Nanobody variants modelled against a Bacteroidota cyclo-malto-dextrinase C-terminal domain-containing protein

Target sequence: MKHYVLQKGVYVYERYLDNKNILVFMNGTSNDVEINLDRYAESIKNRQSGKDVISGRTVSLDNTLKLSPKEILILE

Starting nanobody sequence: QVQLQESGGGLVQPGGSLRLSCAASGTDASLEFMGWYRQAPGKERELVASISPQGFTKYAESVEGRFTISRDNVKNTLYLQMNSLKPEDTAMYYCRDLLRQSWGQGTQVTVSS

In silico complex, binder last:
Amino acid sequence: MKHYVLQKGVYVYERYLDNKNILVFMNGTSNDVEINLDRYAESIKNRQSGKDVISGRTVSLDNTLKLSPKEILILE
Amino acid sequence: QVQLQESGGGLVQPGGSLRLSCAASGTDASLEFMGWYRQAPGKERELVASISPQGFTKYAESVEGRFTISRDNVKNTLYLQMNSLKPEDTAMYYCRDLLRQSWGQGTQVTVSS
Repeated sequence: MKHYVLQKGVYVYERYLDNKNILVFMNGTSNDVEINLDRYAESIKNRQSGKDVISGRTVSLDNTLKLSPKEILILE
Repeated sequence: QVQLQESGGGLVQPGGSLRLSCAASGTDASLEFMGWYRQAPGKERELVASISPQGFTKYAESVEGRFTISRDNVKNTLYLQMNSLKPEDTAMYYCRDLLRQSWGQGTQVTVSS
């Protein structure tokens, strides 16, 4: 399990469950944030998209990930 | 594995309040990323509220200001406090462990005069 603090209130969290790599992005701030995904290339395994467990929507993993205030994305 | 058991549902008048509970048990019963969902008759299941291990919460627009998600890590129990209930809140309410994608069996909430 890996936990990264990118800046105050912004967290990245990785967990391995049932042969799956689950990556969590959390914006605990009141501002939009943009996360550079280059740091997580190994965890993303060159995927172009992931499915958000919370919403069921497909999220693009192309270079950056934008998070609105208080947004949590759990990507499988 | 985690097992989730909801309780606290029932019949209530408009404007009333209910508190739902979700007890977690199993080999890894710690509450990490949790959510409450609901499904009204004839509709799809929708997210109501979510909470992170750090306590960050997010609510559906339709319930913000009226519902509060919380948890008790000592009891491994998730709560949903529902105030100012409306007939539109009538639904089956489900607890979910978001990382394990496990669902509880649901508890019925009915808001009717």

The site lay mostly on the target's strands, where Tyr11, Tyr13, Val24, Met26, Ile72 and Ile74 formed a largely hydrophobic surface. It also included loop residues Val53 and Ile54 and the charged Arg15, Lys70 and Glu76. Both chains are numbered sequentially, without an antibody numbering scheme. All structures and binding changes came from computational prediction, and none was measured. Each design was made from and compared with the baseline, the best design up to that point. Mutations always refer to the nanobody.

S52D, in CDR2, decreased predicted affinity. Ser52 had rested against target Met26, but the aspartate variant could not be placed reliably, so its contacts were unknown. Burying a charge beside a nonpolar side chain may have been costly. The starting design remained the baseline.

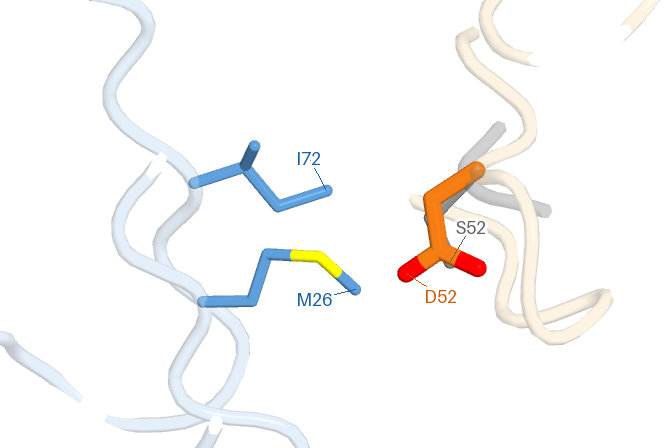
Close-up of S52D with target Met26 and Ile72; in the close-ups, old side chains are gray, new ones orange and target residues blue. Only one of the repeated predictions is pictured each time, with dashes for its possible hydrogen bonds; only those that persist from model to model count as bonds in the text.

The CDR3 pair L99I/Q101Y also lowered predicted affinity and was dropped. Leu99 had contacted target Arg15 and Ile74, while Gln101 had touched Val53 and hydrogen-bonded to Glu76. The variant's binding mode was uncertain, and the effects of the branched isoleucine and bulky tyrosine could not be separated.

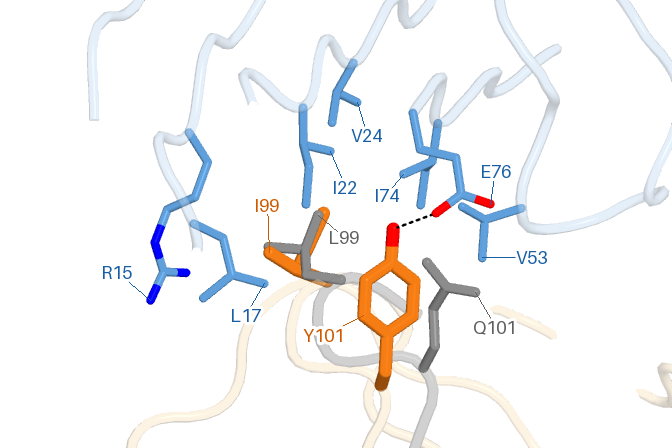
L99I/Q101Y with target Arg15, Val53, Ile74 and Glu76.

With L98M/L99Y, predicted affinity decreased. Met98 kept the leucine's contacts with target Ile54 and Ile74. Tyr99 stayed against Arg15 but exchanged Ile74 for Leu17, Ile22 and Val24. Elsewhere, the nanobody's Gln54 reached target Tyr13, while its Phe33 lost Tyr13 and Val24 and its Phe56 lost Tyr11. The larger side chain at 99 may have shifted the nanobody on the strands. Neither mutation was kept.

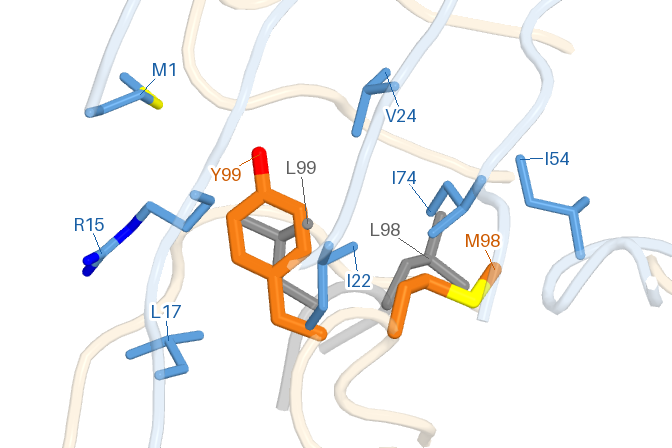
L98M/L99Y with target Arg15, Leu17, Ile22, Val24, Ile54 and Ile74.

S52G/Q101K increased predicted affinity and became the baseline. Lys101 preserved the contact with target Val53 and replaced the hydrogen bond to Glu76 with a salt bridge, although it also lay near the like-charged Lys20. Gly52 gave up the serine's contact with target Met26 and only grazed Ile72. Its neighbour Pro53 now met target Tyr13 and Met26, and the nanobody's Phe56 reached Asn27. The charge pair, a closer approach of CDR2, or both could have accounted for the gain.

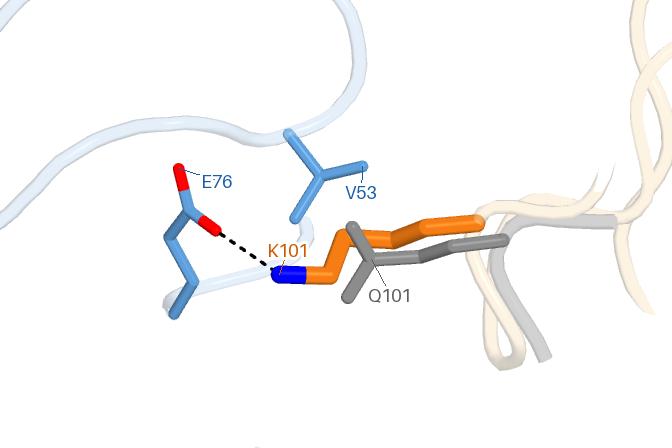
Q101K with target Val53 and Glu76.

F33M, in CDR1, caused a large decrease in predicted affinity and was discarded. Phe33 had spanned target Tyr13, Val24, Met26, Ile72 and Ile74, whereas methionine reached only Val24 and Ile74. The nanobody's Leu99 also lost Ile74, though Lys101 added packing against Glu76. A flexible, narrow side chain apparently could not cover this hydrophobic patch as the flat ring had.

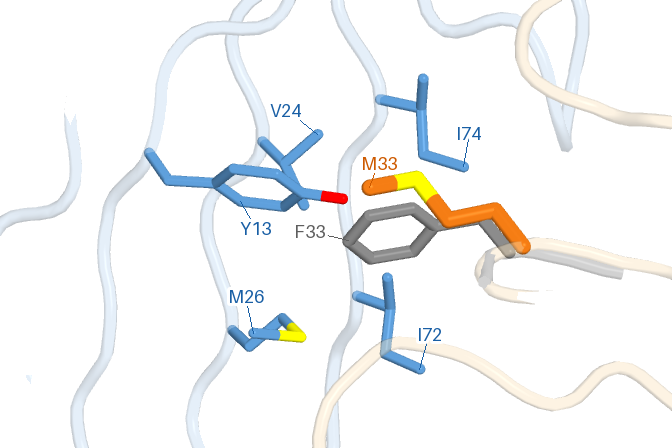
F33M with target Tyr13, Val24, Met26, Ile72 and Ile74.

Predicted affinity fell with L98F/L99M, leaving the baseline unchanged. Phe98 touched target Ile54 and Ile74, as leucine had, but Met99 left Ile74 for Arg15 and Ile22. Contacts of the nanobody's Phe56 with Ile72 and of Arg100 with Leu17 also disappeared. As with tyrosine, position 99 had moved off Ile74, a plausible cause, although Phe98 may have contributed.

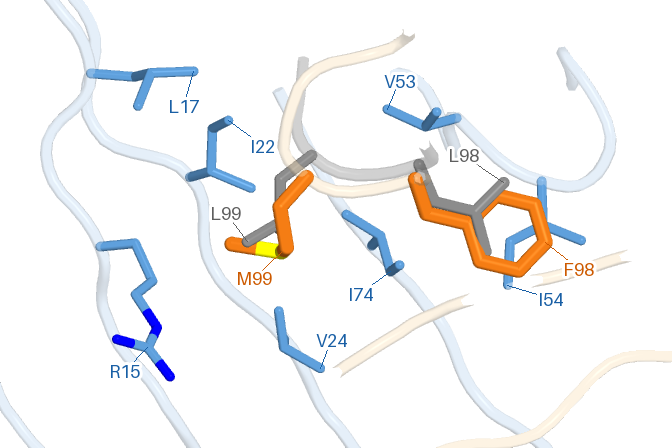
L98F/L99M with target Arg15, Ile22, Ile54 and Ile74.

S50Y, in CDR2, raised predicted affinity and was carried forward. Ser50 had made no consistent contact. Tyrosine lay against target Ile54 and Ile72 and hydrogen-bonded to the backbone of Lys70 and Ile72. The nanobody's Lys58 gained a hydrogen bond to the Pro69 backbone, while Phe56 lost Asn27 and Ile72. Tyrosine probably suited this space because its ring could cover nonpolar side chains while its hydroxyl reached exposed main chain.

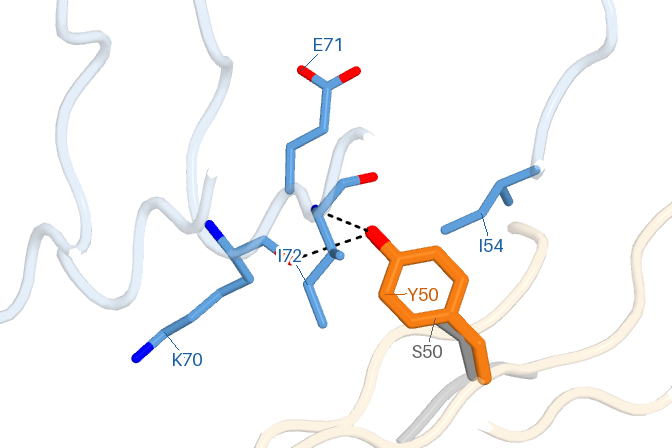
S50Y with target Ile54, Lys70, Glu71 and Ile72.

Y50R/R96L sharply decreased predicted affinity and was not retained. It removed both the Tyr50 ring and the CDR3 side chain, Arg96, that had hydrogen-bonded to the backbone of target Val53. No dependable complex was obtained. An arginine at 50 would presumably have fitted poorly among isoleucines and near target Lys70, but the loss could not be assigned to either mutation alone.

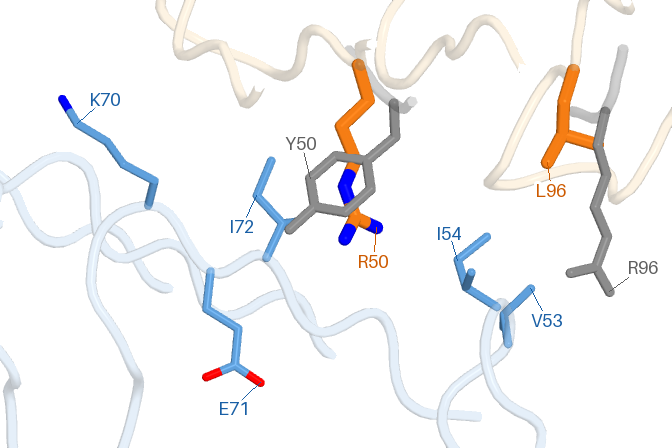
Y50R/R96L with target Val53, Ile54, Lys70 and Ile72.

G52L produced a large drop in predicted affinity, so glycine stayed. Leucine contacted target Met26 and Ile72, where glycine had scarcely made contact. However, the nanobody's Phe33 lost Ile72 and Ile74, and its framework residue Tyr37 lost a hydrogen bond to the target's Ile54 backbone. The added bulk seemed to wedge the surfaces apart, costing more than its own contacts supplied.

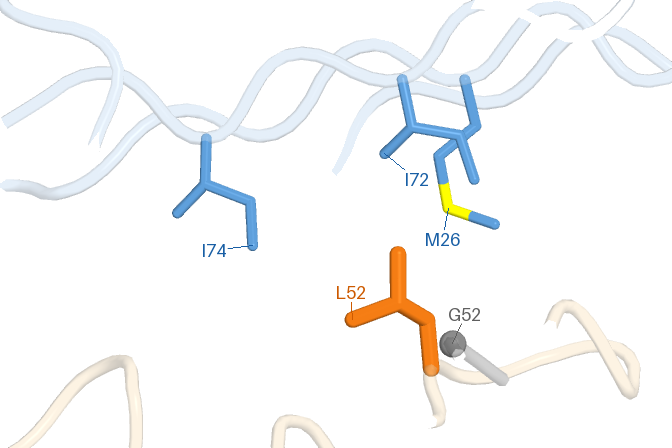
G52L with target Met26, Ile72 and Ile74.

For R96M, predicted affinity decreased, and the baseline stood. Methionine could not replace the arginine's hydrogen bond to the target Val53 backbone and found no stable partner. The hydrogen bonds from nanobody Tyr37 to Ile54 and from Tyr50 to Lys70 were lost too, as was the Phe33 contact with Ile74, although Phe56 gained Lys70 and Ile72. Arg96 may therefore have helped position the nanobody against the target's loop.

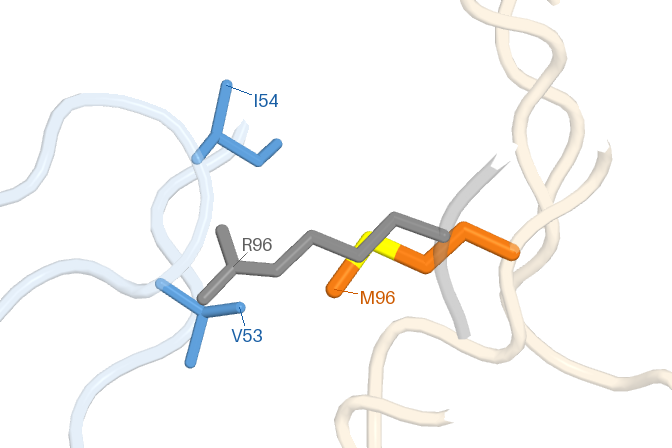
R96M with target Val53 and Ile54.

F33I/Y50N lowered predicted affinity and was set aside. Ile33 retained only target Val24 and Ile74. Asn50 touched Ile72 but lacked the tyrosine's Ile54 contact and backbone hydrogen bonds. Nanobody Tyr37 and Leu47 also lost target Ile54, and Lys58 lost Pro69. New contacts from Pro53 to target Tyr11 and from Phe56 to Asn27 and Lys70 apparently did not make up for replacing both rings with smaller groups.

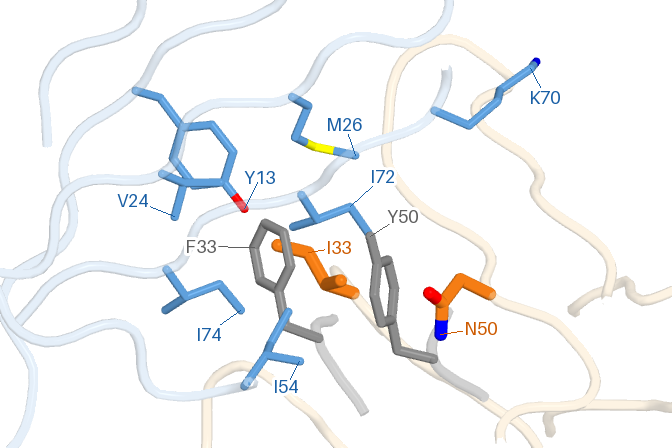
F33I/Y50N with target Tyr13, Val24, Met26, Ile54, Lys70, Ile72 and Ile74.

R96L on its own decreased predicted affinity and was not adopted. Like methionine, leucine lost the bond to target Val53 and made no lasting contact. Nanobody Tyr37 again lost its bond to Ile54, and Phe33 left Ile72 and Ile74, while Phe56 gained Lys70 and Ile72. This pointed to a need for a hydrogen-bond donor at 96. The decrease was smaller than for Y50R/R96L, suggesting that Y50R had added its own penalty.

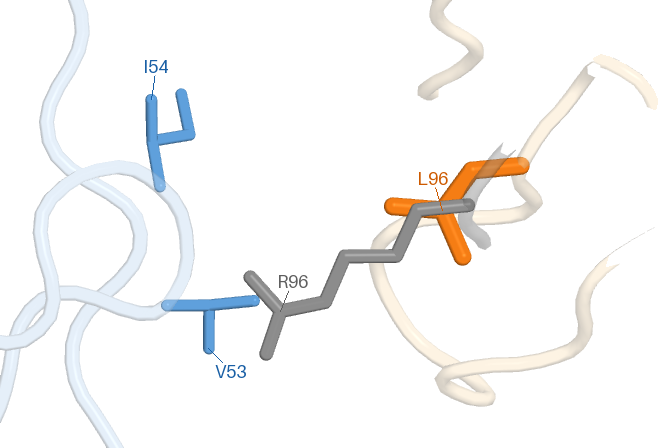
R96L with target Val53 and Ile54.

With F33R, predicted affinity fell steeply, and Phe33 was kept. The variant's placement was too uncertain to assign contacts. The mutation put a positive charge where the ring had covered target Tyr13, Val24, Met26, Ile72 and Ile74, a surface unlikely to compensate arginine for losing its surrounding water.

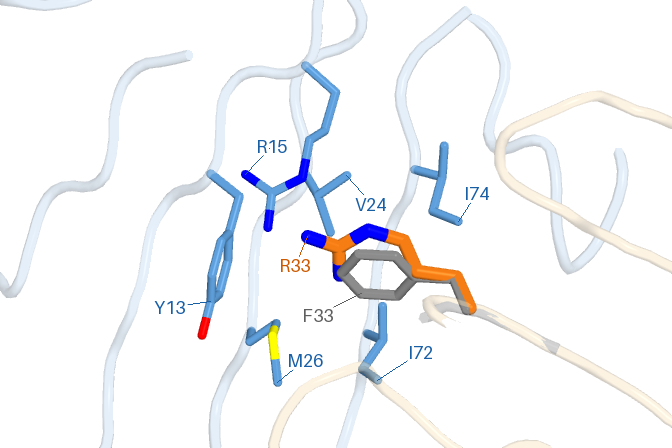
F33R laid onto the earlier design's pose, with target Tyr13, Arg15, Val24, Met26, Ile72 and Ile74.

L99F led to a large decrease in predicted affinity and was discarded. In this baseline Leu99 touched target Leu17 and Ile74; phenylalanine kept Leu17 and reached Arg15 and Ile22, but left Ile74. Nanobody Tyr37 and Leu47 lost target Ile54 and Arg100 lost Leu17, while Phe56 gained Asn27 and both Phe56 and Lys58 met Lys70. This single mutation supported the inference that larger or longer side chains at 99 could not sit against Ile74.

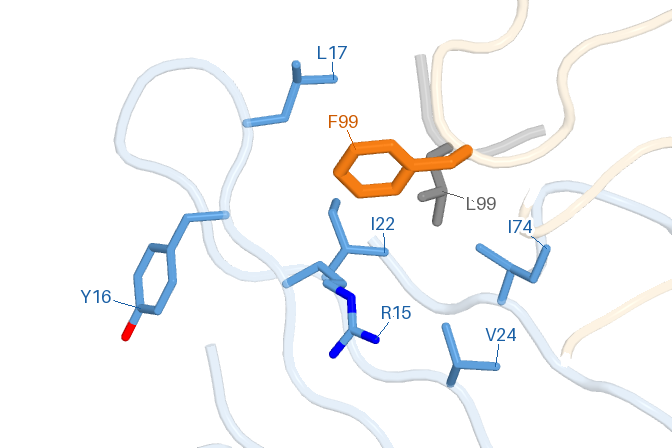
L99F with target Arg15, Leu17, Ile22 and Ile74.

F33M/K101N greatly reduced predicted affinity, and neither mutation was carried forward. Met33 again reached only target Val24 and Ile74. The shorter, neutral Asn101 lost both Val53 and the salt bridge to Glu76, and the hydrogen bonds from nanobody Tyr37 and Tyr50 to the target backbone disappeared. Because F33M alone had already caused a large decrease, the cost of K101N remained unclear.

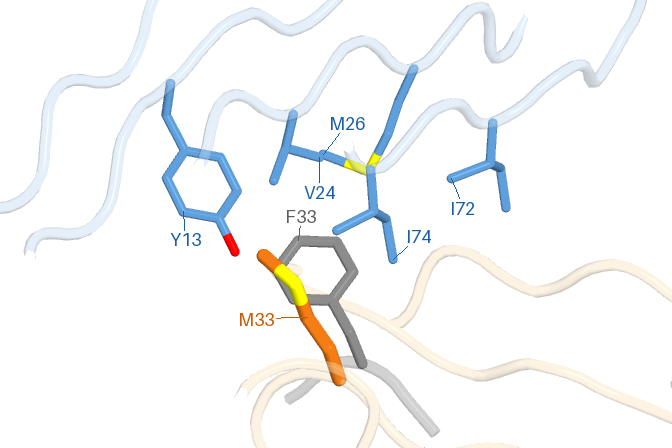
F33M with target Tyr13, Val24, Met26, Ile72 and Ile74.

F56V, in CDR2, increased predicted affinity and became the baseline. Phe56 had contacted target Tyr11, Met26 and Gly28. Valine gave up Tyr11, kept the others and added Lys70 and Ile72. The nanobody's Gln54 also reached Met26, and its Lys58 hydrogen-bonded to Ser68. The compact side chain probably let CDR2 settle closer to the target.

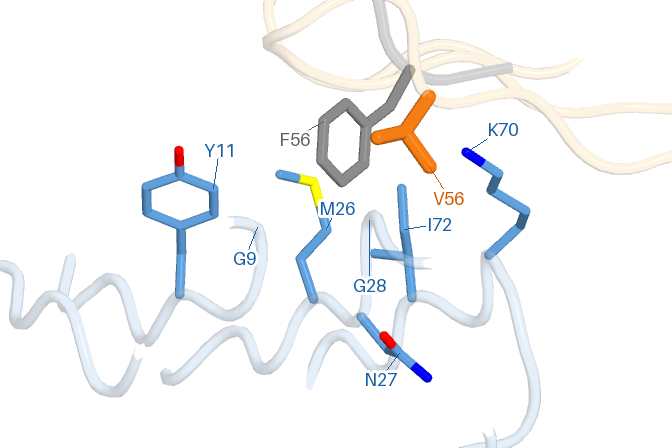
F56V with target Tyr11, Met26, Gly28, Lys70 and Ile72.

The best design overall was S50Y/S52G/F56V/Q101K. Its predicted affinity was much higher than that of the starting nanobody, and its interface was modelled with confidence.

Final nanobody sequence: QVQLQESGGGLVQPGGSLRLSCAASGTDASLEFMGWYRQAPGKERELVAYIGPQGVTKYAESVEGRFTISRDNVKNTLYLQMNSLKPEDTAMYYCRDLLRKSWGQGTQVTVSS

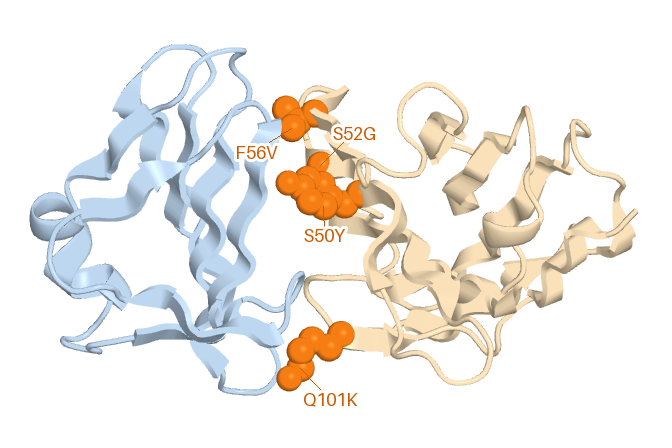
The whole final complex, with the target pale blue, the nanobody pale orange and side chains that differ from the start as orange spheres.

The predictions favored a binder that covered the target's hydrophobic strands with well-fitted side chains and hydrogen-bonded to the backbone around them. Nanobody position 33 was best served by phenylalanine, over target Tyr13, Val24, Ile72 and Ile74. Position 50 favored tyrosine, combining a ring against Ile54 and Ile72 with backbone hydrogen bonds. Arg96 supplied a donor to the target Val53 backbone, alongside Tyr37 and Leu47 at target Ile54, and leucines at 98 and 99 covered Ile74. Small residues suited CDR2 positions 52 and 56, near target Met26. Salt bridges from Glu32 to target Arg15 and from Lys101 to target Glu76 completed the interface, though Glu32 was never varied and the benefits of Gly52 and Lys101 were seen only together. The predictions argued against removing the rings at 33 or 50, placing charge over the hydrophobic patch, adding bulk at 52 or 99, and substituting a nonpolar residue for Arg96.